The starting design is a 66-residue helical minibinder against the two-component response regulator UvrY from Gammaproteobacteria, and the predictions give it no settled position on that target. All structures and binding effects described here are inferred by computation, not observed in an experiment.

Target sequence: MIQILIIDDQALVRTGLRHILDQSNEVTTVTEASSGEAALKRCRKLCPDVILLSVNLPGLTGFEITRKLKISHPKAKIIVLAVHAKPPYPTRLMDAGASGYLTRDCEAEELLLAIKMVAGGQRYIGAEAAKQLALSMLSGSRNRSPFDDLSAREMEVMLKITDGRRIPDIASLMCLSPKTVSTYKYRILGKLGARSEVELVRMAMRYGLVEGT

Starting binder: SSKEIDKLLKEGKKTLKKLKEDEKATKKDIKDFLFELLKKLLKAAKKNGISGARALNIAINFIYDN

The predicted pose of the binder on its target:
């Protein structure tokens, strides 16, 4: 019997996921959190078996939430629900400790199978994400995303920049000084060979890190 | 599901352990071995009616577990 925590900021998404989970005889409880911070607080009192984590939460990124949950609740199994499976998202989230990666357009049956397998100790990677992970492994460094060299903090800052946030807003969201965020920005630009935020955004779009679906 | 896949994984684990302990083995040597293992897993999966996506999951789980 499986206890689930859903983390998504959109109530309609959480309602749809709860409806799918109600089809399973193996899911006993479903708890919800509307933010990463709320989820971390709920996990002080809860011991979920599986966590369904949506990316694009306000505040903490999926990378940071995944790492924090793996530290505080190492037995909890995290399934990432994402808009797409393009590099570098599947690799970086699996490396951060996720046990599963699915796109939001997956069939209800696939989600339920993934929950069962992940609760049982296996990883479940949806077909498109599995293809991308395998291609990354087989292609070696010549097909690497330049974003693969970013640290978790650099990736978080980069994603907020590509979302259009200004340095003071990023600093507030991440509990950092604006000077520290500016340092991350210039480090990111240097690692990517990008000369500006505009070029950074174009690169992120080219590599599938940001897109309107 | 298949004894052939289970055998490949058991033998692959032993070989990978030896490669990681070998002072002369490079990261390229490890990647080349993993690539050959993946090819064998895909061939065995096709032979046994297992989808390519499932075979990829098996290989990815092997890499992350080892």
């Amino acid at each position: 019997m499986i206890q689930i925590l859903i983390i998504d900021d959109q109530a309609l998404v959480r309602t749809g996921l709860r409806h799918i989970l109600d089809q399973s005889n193996e899911v006993t409880t479903v708890t919800e959190a509307s933010s990463g911070e709320a989820a971390l607080k709920r996990c002080r009192k809860l011991c979920p078996d599986v966590i369904l984590l949506s990316v694009n939460l306000p505040g903490l990124t999926g990378f940071e939430i995944t790492r924090k949950l793996k530290i505080s609740h190492p037995k909890a199994k995290i399934i990432v629900l994402a808009v797409h499976a393009k590099p570098p998202y599947p690799t970086r989230l699996m490396d951060a400790g996720a046990s599963g990666y699915l796109t939001r357009d997956c069939e209800a049956e696939e989600l339920l199978l993934a929950i069962k397998m992940v609760a049982g100790g296996q990883r479940y990677i949806g077909a498109e994400a599995a293809k991308q992970l395998a291609l990354s492994m087989l292609s070696g460094s010549r097909n690497r995303s330049p974003f693969d060299d970013l640290s978790a903090r650099e990736m978080e800052v980069m994603l907020k920049i590509t979302d259009g946030r200004r340095i003071p807003d990023i600093a507030s969201l991440m509990c950092l000084s604006p000077k520290t965020v500016s340092t991350y920005k210039y480090r990111i630009l240097g690692k990517l060979g990008a000369r500006s935020e505009v070029e950074l955004v174009r690169m992120a779009m080219r590599y599938g890190l940001v897109e309107g679906t | 599901s298949s004894k052939e896949i289970d055998k490949l994984l058991k033998e692959g684990k032993k070989t990978l352990k030896k490669l990681k302990e070998d002072e002369k083995a490079t990261k390229k040597d490890i990647k080349d071995f993993l690539f050959e293992l993946l090819k064998k897993l895909l061939k065995a999966a096709k032979k046994n009616g297992i989808s390519g996506a499932r075979a990829l999951n098996i290989a990815i789980n092997f890499i992350y577990d080892n």

### Mutant 1: D65N

D65N, near the end of the binder's helix 3, scores below the starting design. Asparagine keeps roughly the shape of aspartate but drops the negative charge. Neither version has a reliable pose, so no contact explains the loss, and the start remains the running best.

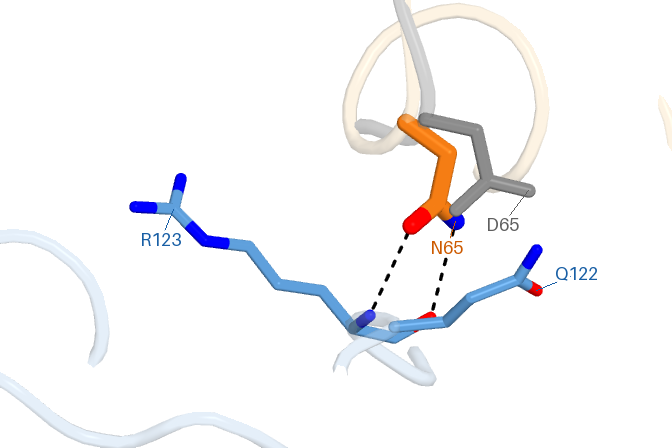
D65N beside target Q122 and R123, with the old binder laid onto the new pose, the old side chain in gray, the new one in orange and target residues in blue. Only one of the repeated predictions is pictured each time, with dashes for its possible hydrogen bonds; the text counts only contacts that most of the models share.

### Mutant 2: L56A

With L56A in helix 3, predicted affinity falls. Trimming leucine to a methyl group removes hydrophobic surface, but the binder's placement is uncertain before and after, so any lost packing is a guess. Leucine stays.

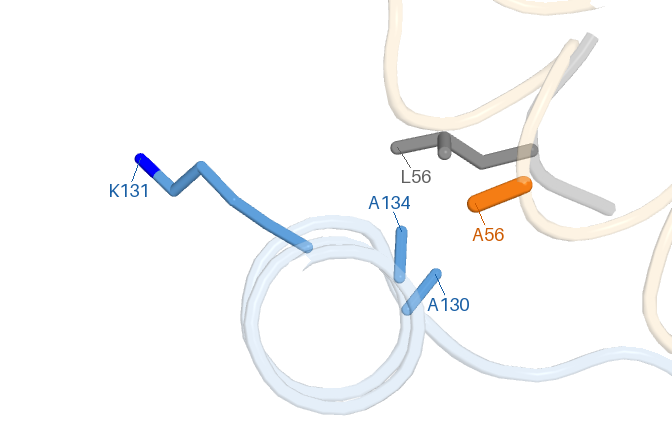
L56A with target A130, K131 and A134.

### Mutant 3: N61W

N61W, also in helix 3, leaves predicted affinity about where it was. Exchanging a small amide for a large indole ring does not give the binder a defined position on the target, and the mutation is not kept.

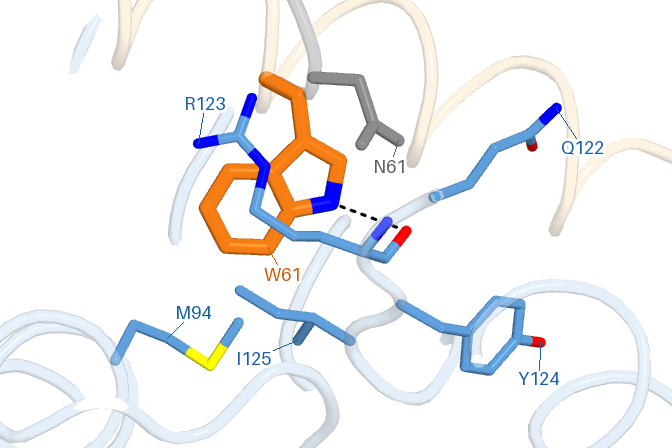
N61W with target M94, Q122, R123, Y124 and I125.

### Mutant 4: K27E

K27E, in helix 2, scores about level with the running best. The charge flips from positive to negative, but neither version docks convincingly, so this says little about the target's charge preferences. The starting design is retained.

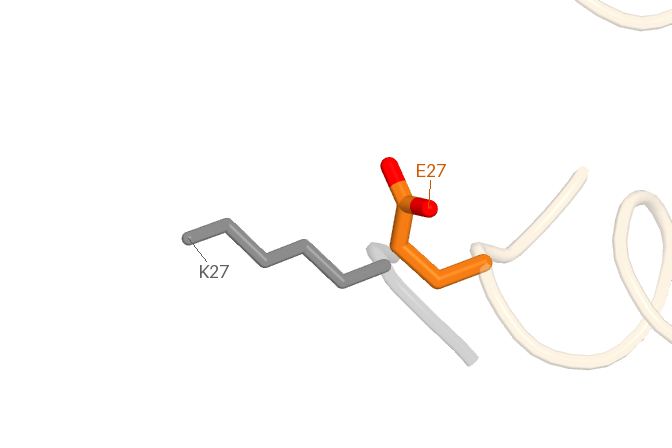
K27E, with no target residue close enough to be drawn.

### Mutant 5: I63S

I63S in helix 3 is computed to be unfavorable. A branched hydrophobic side chain becomes small and polar, which could cost packing within the binder or against the target. Without a trustworthy pose for either design, the two cannot be told apart. Isoleucine stays.

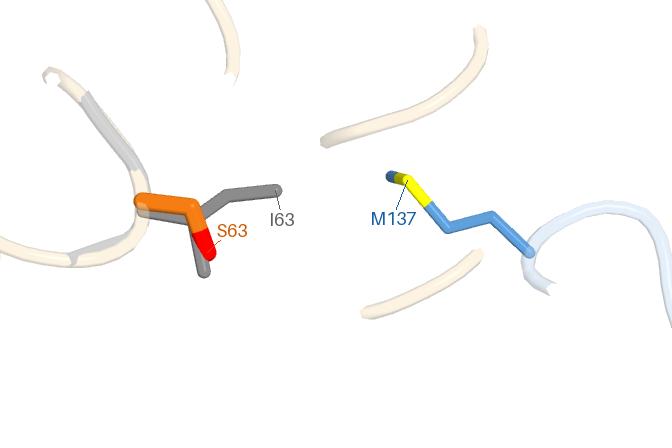
I63S with target M137.

### Mutant 6: Y64A

The Y64A mutant is expected to be a weaker binder than the start. Helix 3 loses an aromatic ring and its hydroxyl, though the pose is again unresolved on both sides and offers no explanation. The mutation is dropped.

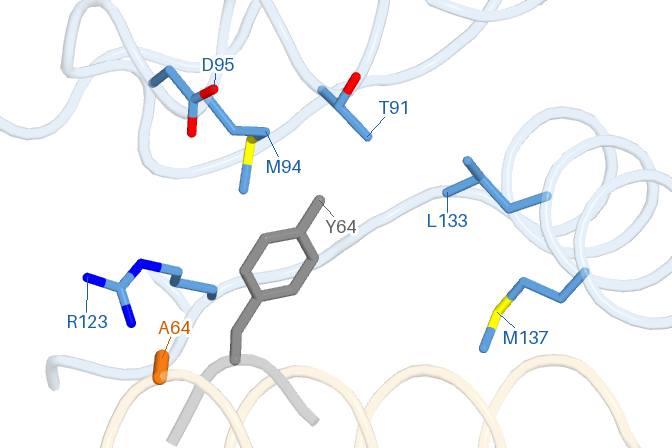
Y64A with target T91, M94, D95, R123, L133 and M137.

### Mutant 7: L56Y

With L56Y in helix 3, predicted affinity rises. Where the leucine version had no dependable placement, the binder now takes up a defined pose, with its Y56 lying against target A130, K131 and A134.

These residues sit on one side of a target helix. The alanines leave a shallow surface that a flat ring can cover, and lysine offers a hydrocarbon stem with a polar tip. Broader coverage of this patch plausibly explains why tyrosine scores above leucine, and leucine above alanine. L56Y is carried forward as the running best.

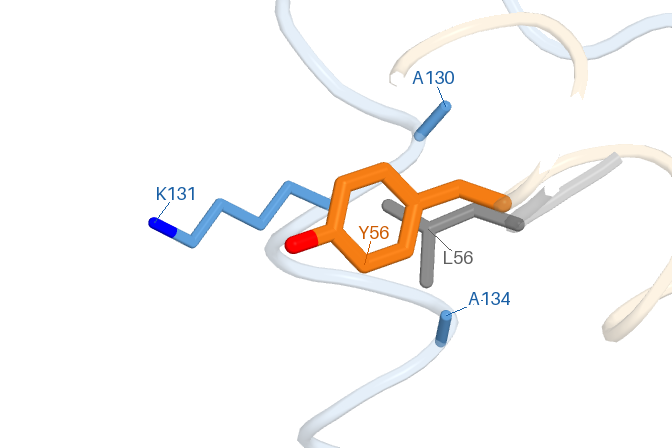
L56Y with target A130, K131 and A134.

### Mutant 8: N61W

N61W, this time on top of L56Y, scores below the running best. Binder N61 rests against target R123 and hydrogen bonds to its backbone. With tryptophan there, the pose becomes uncertain.

A compact amide suits the exposed backbone of a loop, and the bulky indole probably cannot reproduce that geometry. The same mutation was neutral in the starting design, perhaps because there was no established interface to disturb. N61 stays.

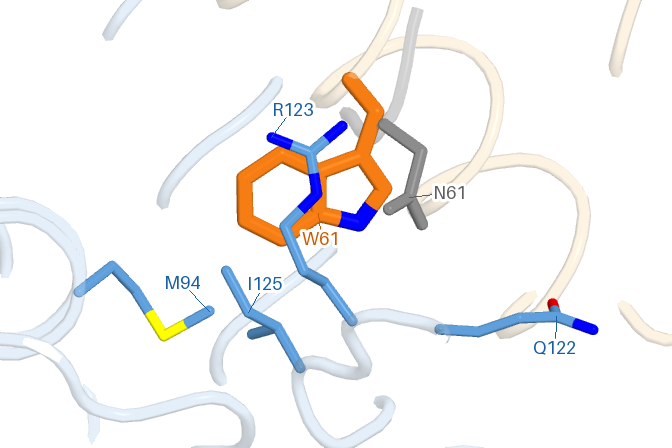
N61W with target M94, Q122, R123 and I125.

### Mutant 9: Y56A and A59W

When Y56A and A59W are made together in helix 3, predicted affinity falls sharply. Beforehand, binder Y56 covers target A130, K131 and A134, while binder A59 has no consistent contact. Afterward, the binder cannot be placed reliably.

Removing the tyrosine that brought a defined pose is a likely contributor, but tryptophan may also be too large for its position. The pair does not separate these effects, and neither mutation is kept.

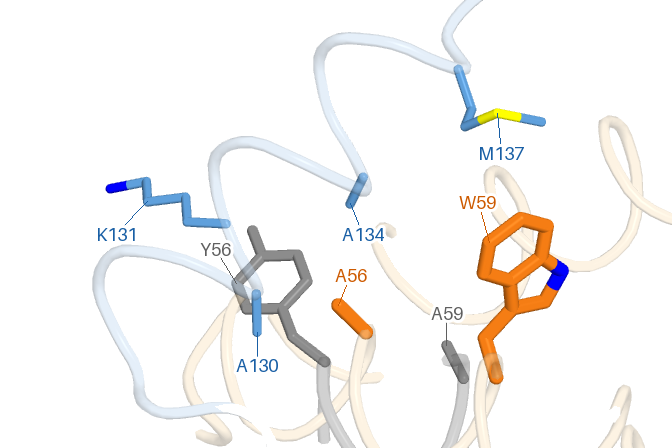
Y56A and A59W with target A130, K131, A134 and M137.

### Mutant 10: I60V

I60V in helix 3 is computed to be unfavorable. Binder I60 nestles among target I125, A130, L133, A134 and M137, a hydrophobic patch where loop meets helix. The valine version has no clear pose.

Valine is also hydrophobic and branched, and only one carbon smaller. That suggests the patch needs to be filled properly, and that hydrophobic character alone is not enough. I60 is retained.

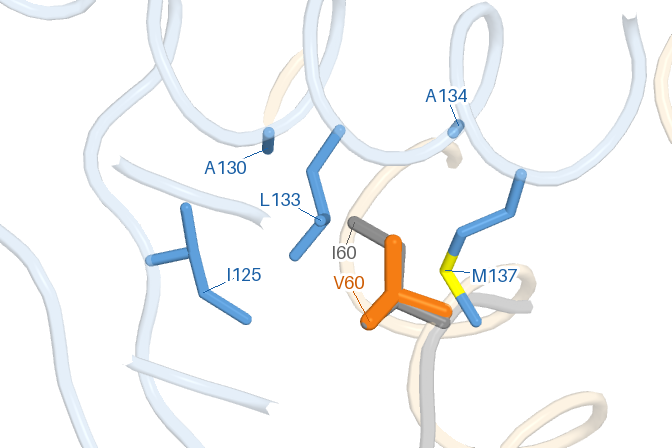
I60V with target I125, A130, L133, A134 and M137.

### Mutant 11: A59F

The A59F mutant is expected to be a much stronger binder. Alanine at this helix 3 position makes no lasting contact, whereas phenylalanine reaches target A134 and L138. Binder I63 gives up its own contact with target L138.

The ring appears to fill unused space beside binder Y56, extending the hydrophobic interface along the target helix. The earlier tryptophan was bigger and came with the loss of Y56, so that result did not rule out an aromatic here. A59F joins L56Y in the running best.

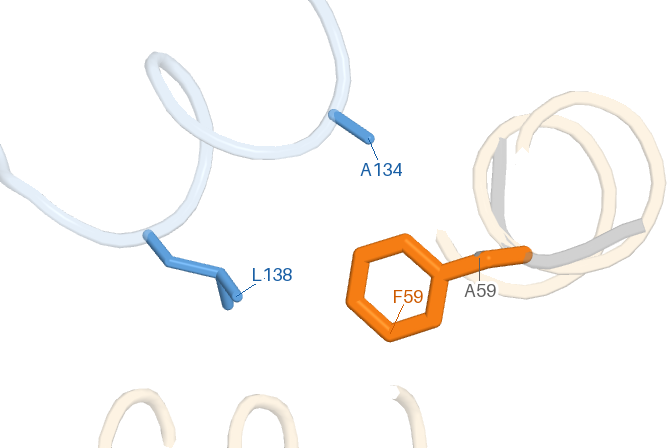
A59F with target A134 and L138, the old binder laid onto the new pose.

### Mutant 12: K31M and R54M

K31M in helix 2 and R54M in helix 3 together score above the running best. Binder M31 lies against target L138, as the lysine did. Binder M54 settles onto target M117, which the arginine only grazed. Elsewhere, binder N57 gains packing against target Y124, and binder Y64 loses touch with target M94.

Both mutations replace a long, charged side chain with a flexible, nonpolar one opposite a hydrophobic partner. That match is a reasonable explanation, though neither can be credited individually. Both are carried forward.

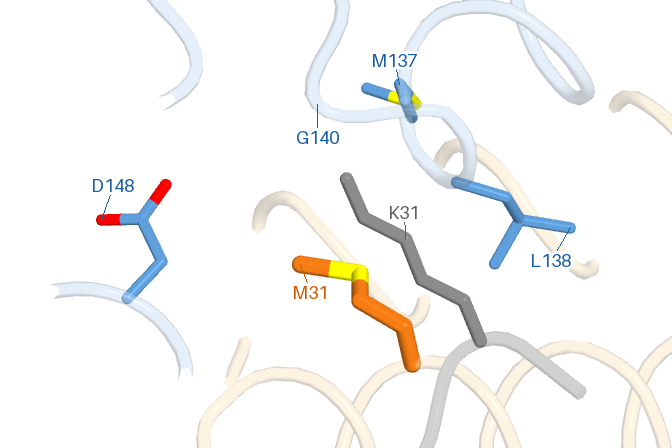
K31M with target M137, L138, G140 and D148.

### Mutant 13: L34R

L34R in helix 2 is computed to be favorable. Leucine only brushes target L138, while arginine forms a hydrogen bond to the backbone of target M137. Binder F59 also picks up packing against that methionine.

Target M137 lies near the end of a helix, where backbone carbonyls are often free to accept hydrogen bonds. A long donor probably makes better use of this position than a leucine with little to pack against. L34R enters the running best.

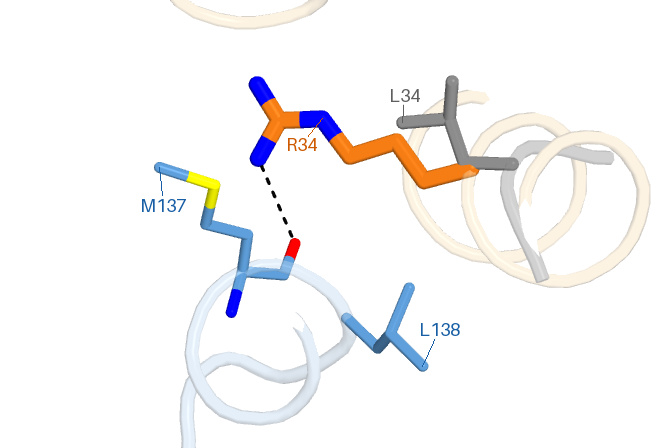
L34R with target M137 and L138.

### Mutant 14: N57E

With N57E in helix 3, predicted affinity falls steeply. Binder N57 fits against target Y124 and I125 and hydrogen bonds to the I125 backbone. Glutamate makes only glancing contact with target R123, Y124, I125 and A130.

The disturbance spreads: binder M54 leaves target M117, and binder N61 loses its hydrogen bond to the target R123 backbone. A new hydrogen bond between binder Y64 and target D95 does not compensate. Glutamate is longer, charged and lacks the amide's donor, so it likely cannot sit as closely against the loop. N57 stays.

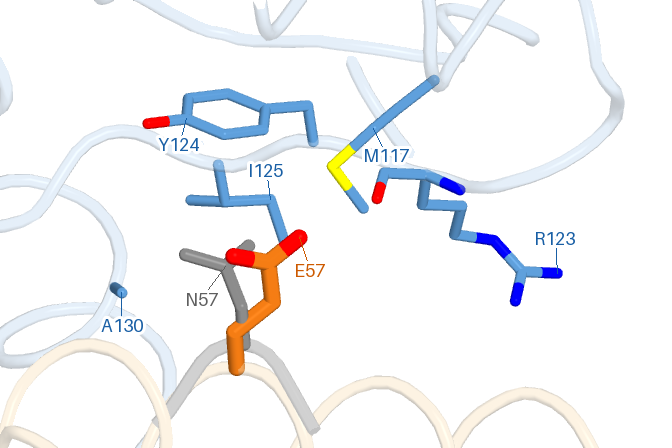
N57E with target M117, R123, Y124, I125 and A130.

### Mutant 15: A53L and Y56F

The helix 3 pair A53L and Y56F scores far below the running best. Binder L53 touches target A127 just as alanine did. Binder F56 keeps the contacts with target K131 and A134 but loses the one with A130.

These modest changes do not account well for so large a drop. Leucine might crowd a close approach to the loop, or the tyrosine hydroxyl might matter, but neither mutation is tested alone. Both are discarded.

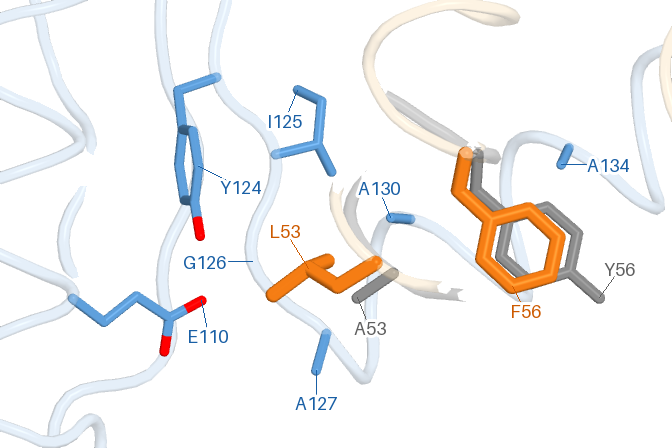
Y56F and A53L with target E110, Y124, I125, G126, A127, A130 and A134.

### Mutant 16: Y64D

Y64D in helix 3 is expected to give a much weaker binder. Tyrosine lies against target R123 and M137. Aspartate keeps the R123 contact and adds a salt bridge to it, but no longer reaches M137.

Meanwhile, binder D65 loses its own salt bridge to target R123, and binder N57 and I60 both lose packing against target I125, although binder M54 gains a contact with target L113. The new ion pair thus seems merely to replace an existing one, at the cost of hydrophobic packing. Y64 is retained.

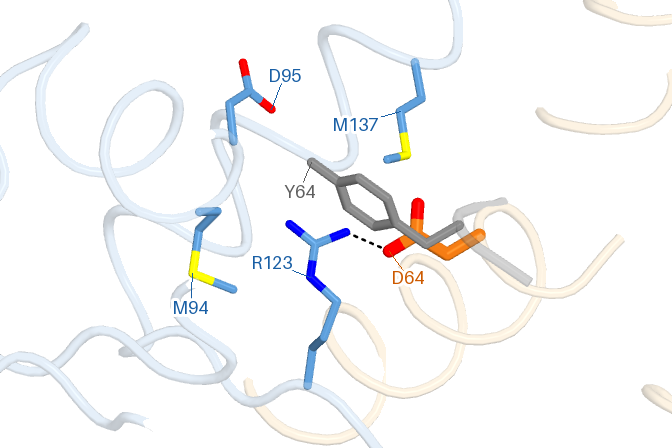
Y64D with target M94, D95, R123 and M137.

### Mutant 17: F35Y and Y64M

Combining F35Y in helix 2 with Y64M in helix 3 leaves predicted affinity essentially unchanged. Binder Y35 meets target L138 as phenylalanine did, and binder M64 preserves the tyrosine's contacts with target R123 and M137.

Given the losses with alanine and aspartate, position 64 seems to need a sizeable, largely nonpolar side chain more than a ring as such. The two mutations could, however, be offsetting each other. Neither is carried forward.

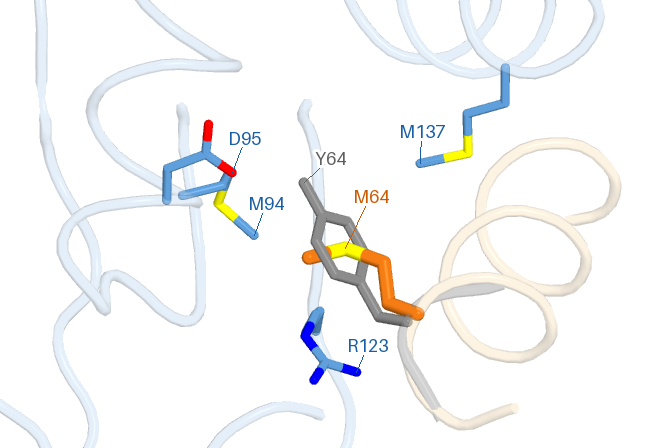
Y64M with target M94, D95, R123 and M137.

### The overall best design

The best design carries K31M, L34R, R54M, L56Y and A59F. It has a confidently predicted interface and is expected to be a far stronger binder than the start.

Final binder: SSKEIDKLLKEGKKTLKKLKEDEKATKKDIMDFRFELLKKLLKAAKKNGISGAMAYNIFINFIYDN

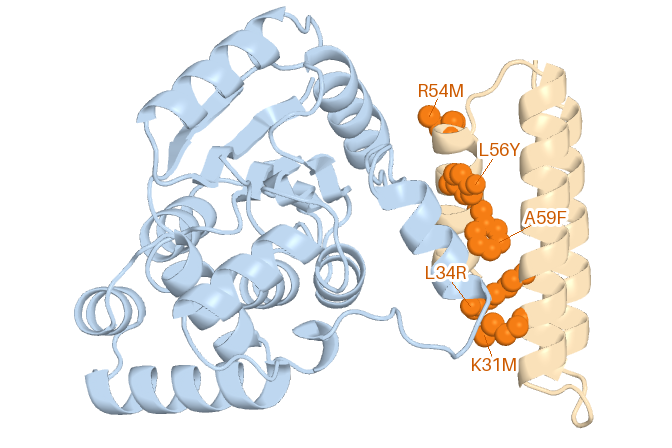
The whole final complex, with the target in pale blue, the binder in pale orange and the side chains that differ from the start as orange spheres.

### What this target wants from a binder

The predictions favor a hydrophobic face on binder helix 3, laid along the target helix from A130 to L138. At its center are tyrosine at 56, phenylalanine at 59 and isoleucine at 60, where even valine falls short. Binder I63 and a large, mostly nonpolar residue at 64 extend this face over target M137.

Along the target loop, they favor compact polar side chains: binder N57 and N61 hydrogen bond to the backbone of target I125 and R123, respectively, and binder D65 pairs with the R123 charge. Binder A53 sits against target A127.

At the edges, the favored arrangement has binder M31 and F35 on target L138 and binder M54 on target M117, with the methionines supported only as a pair. Arginine at binder position 34 supplies a long donor to the target M137 backbone.

The changes to avoid, on these predictions, are shrinking the hydrophobic side chains at binder positions 56, 60, 63 and 64, putting glutamate at 57 or tryptophan at 61, replacing D65 with asparagine, and combining A53L with Y56F. A new salt bridge or hydrogen bond is also computed to be a poor trade when it displaces the packing and polar contacts already in place.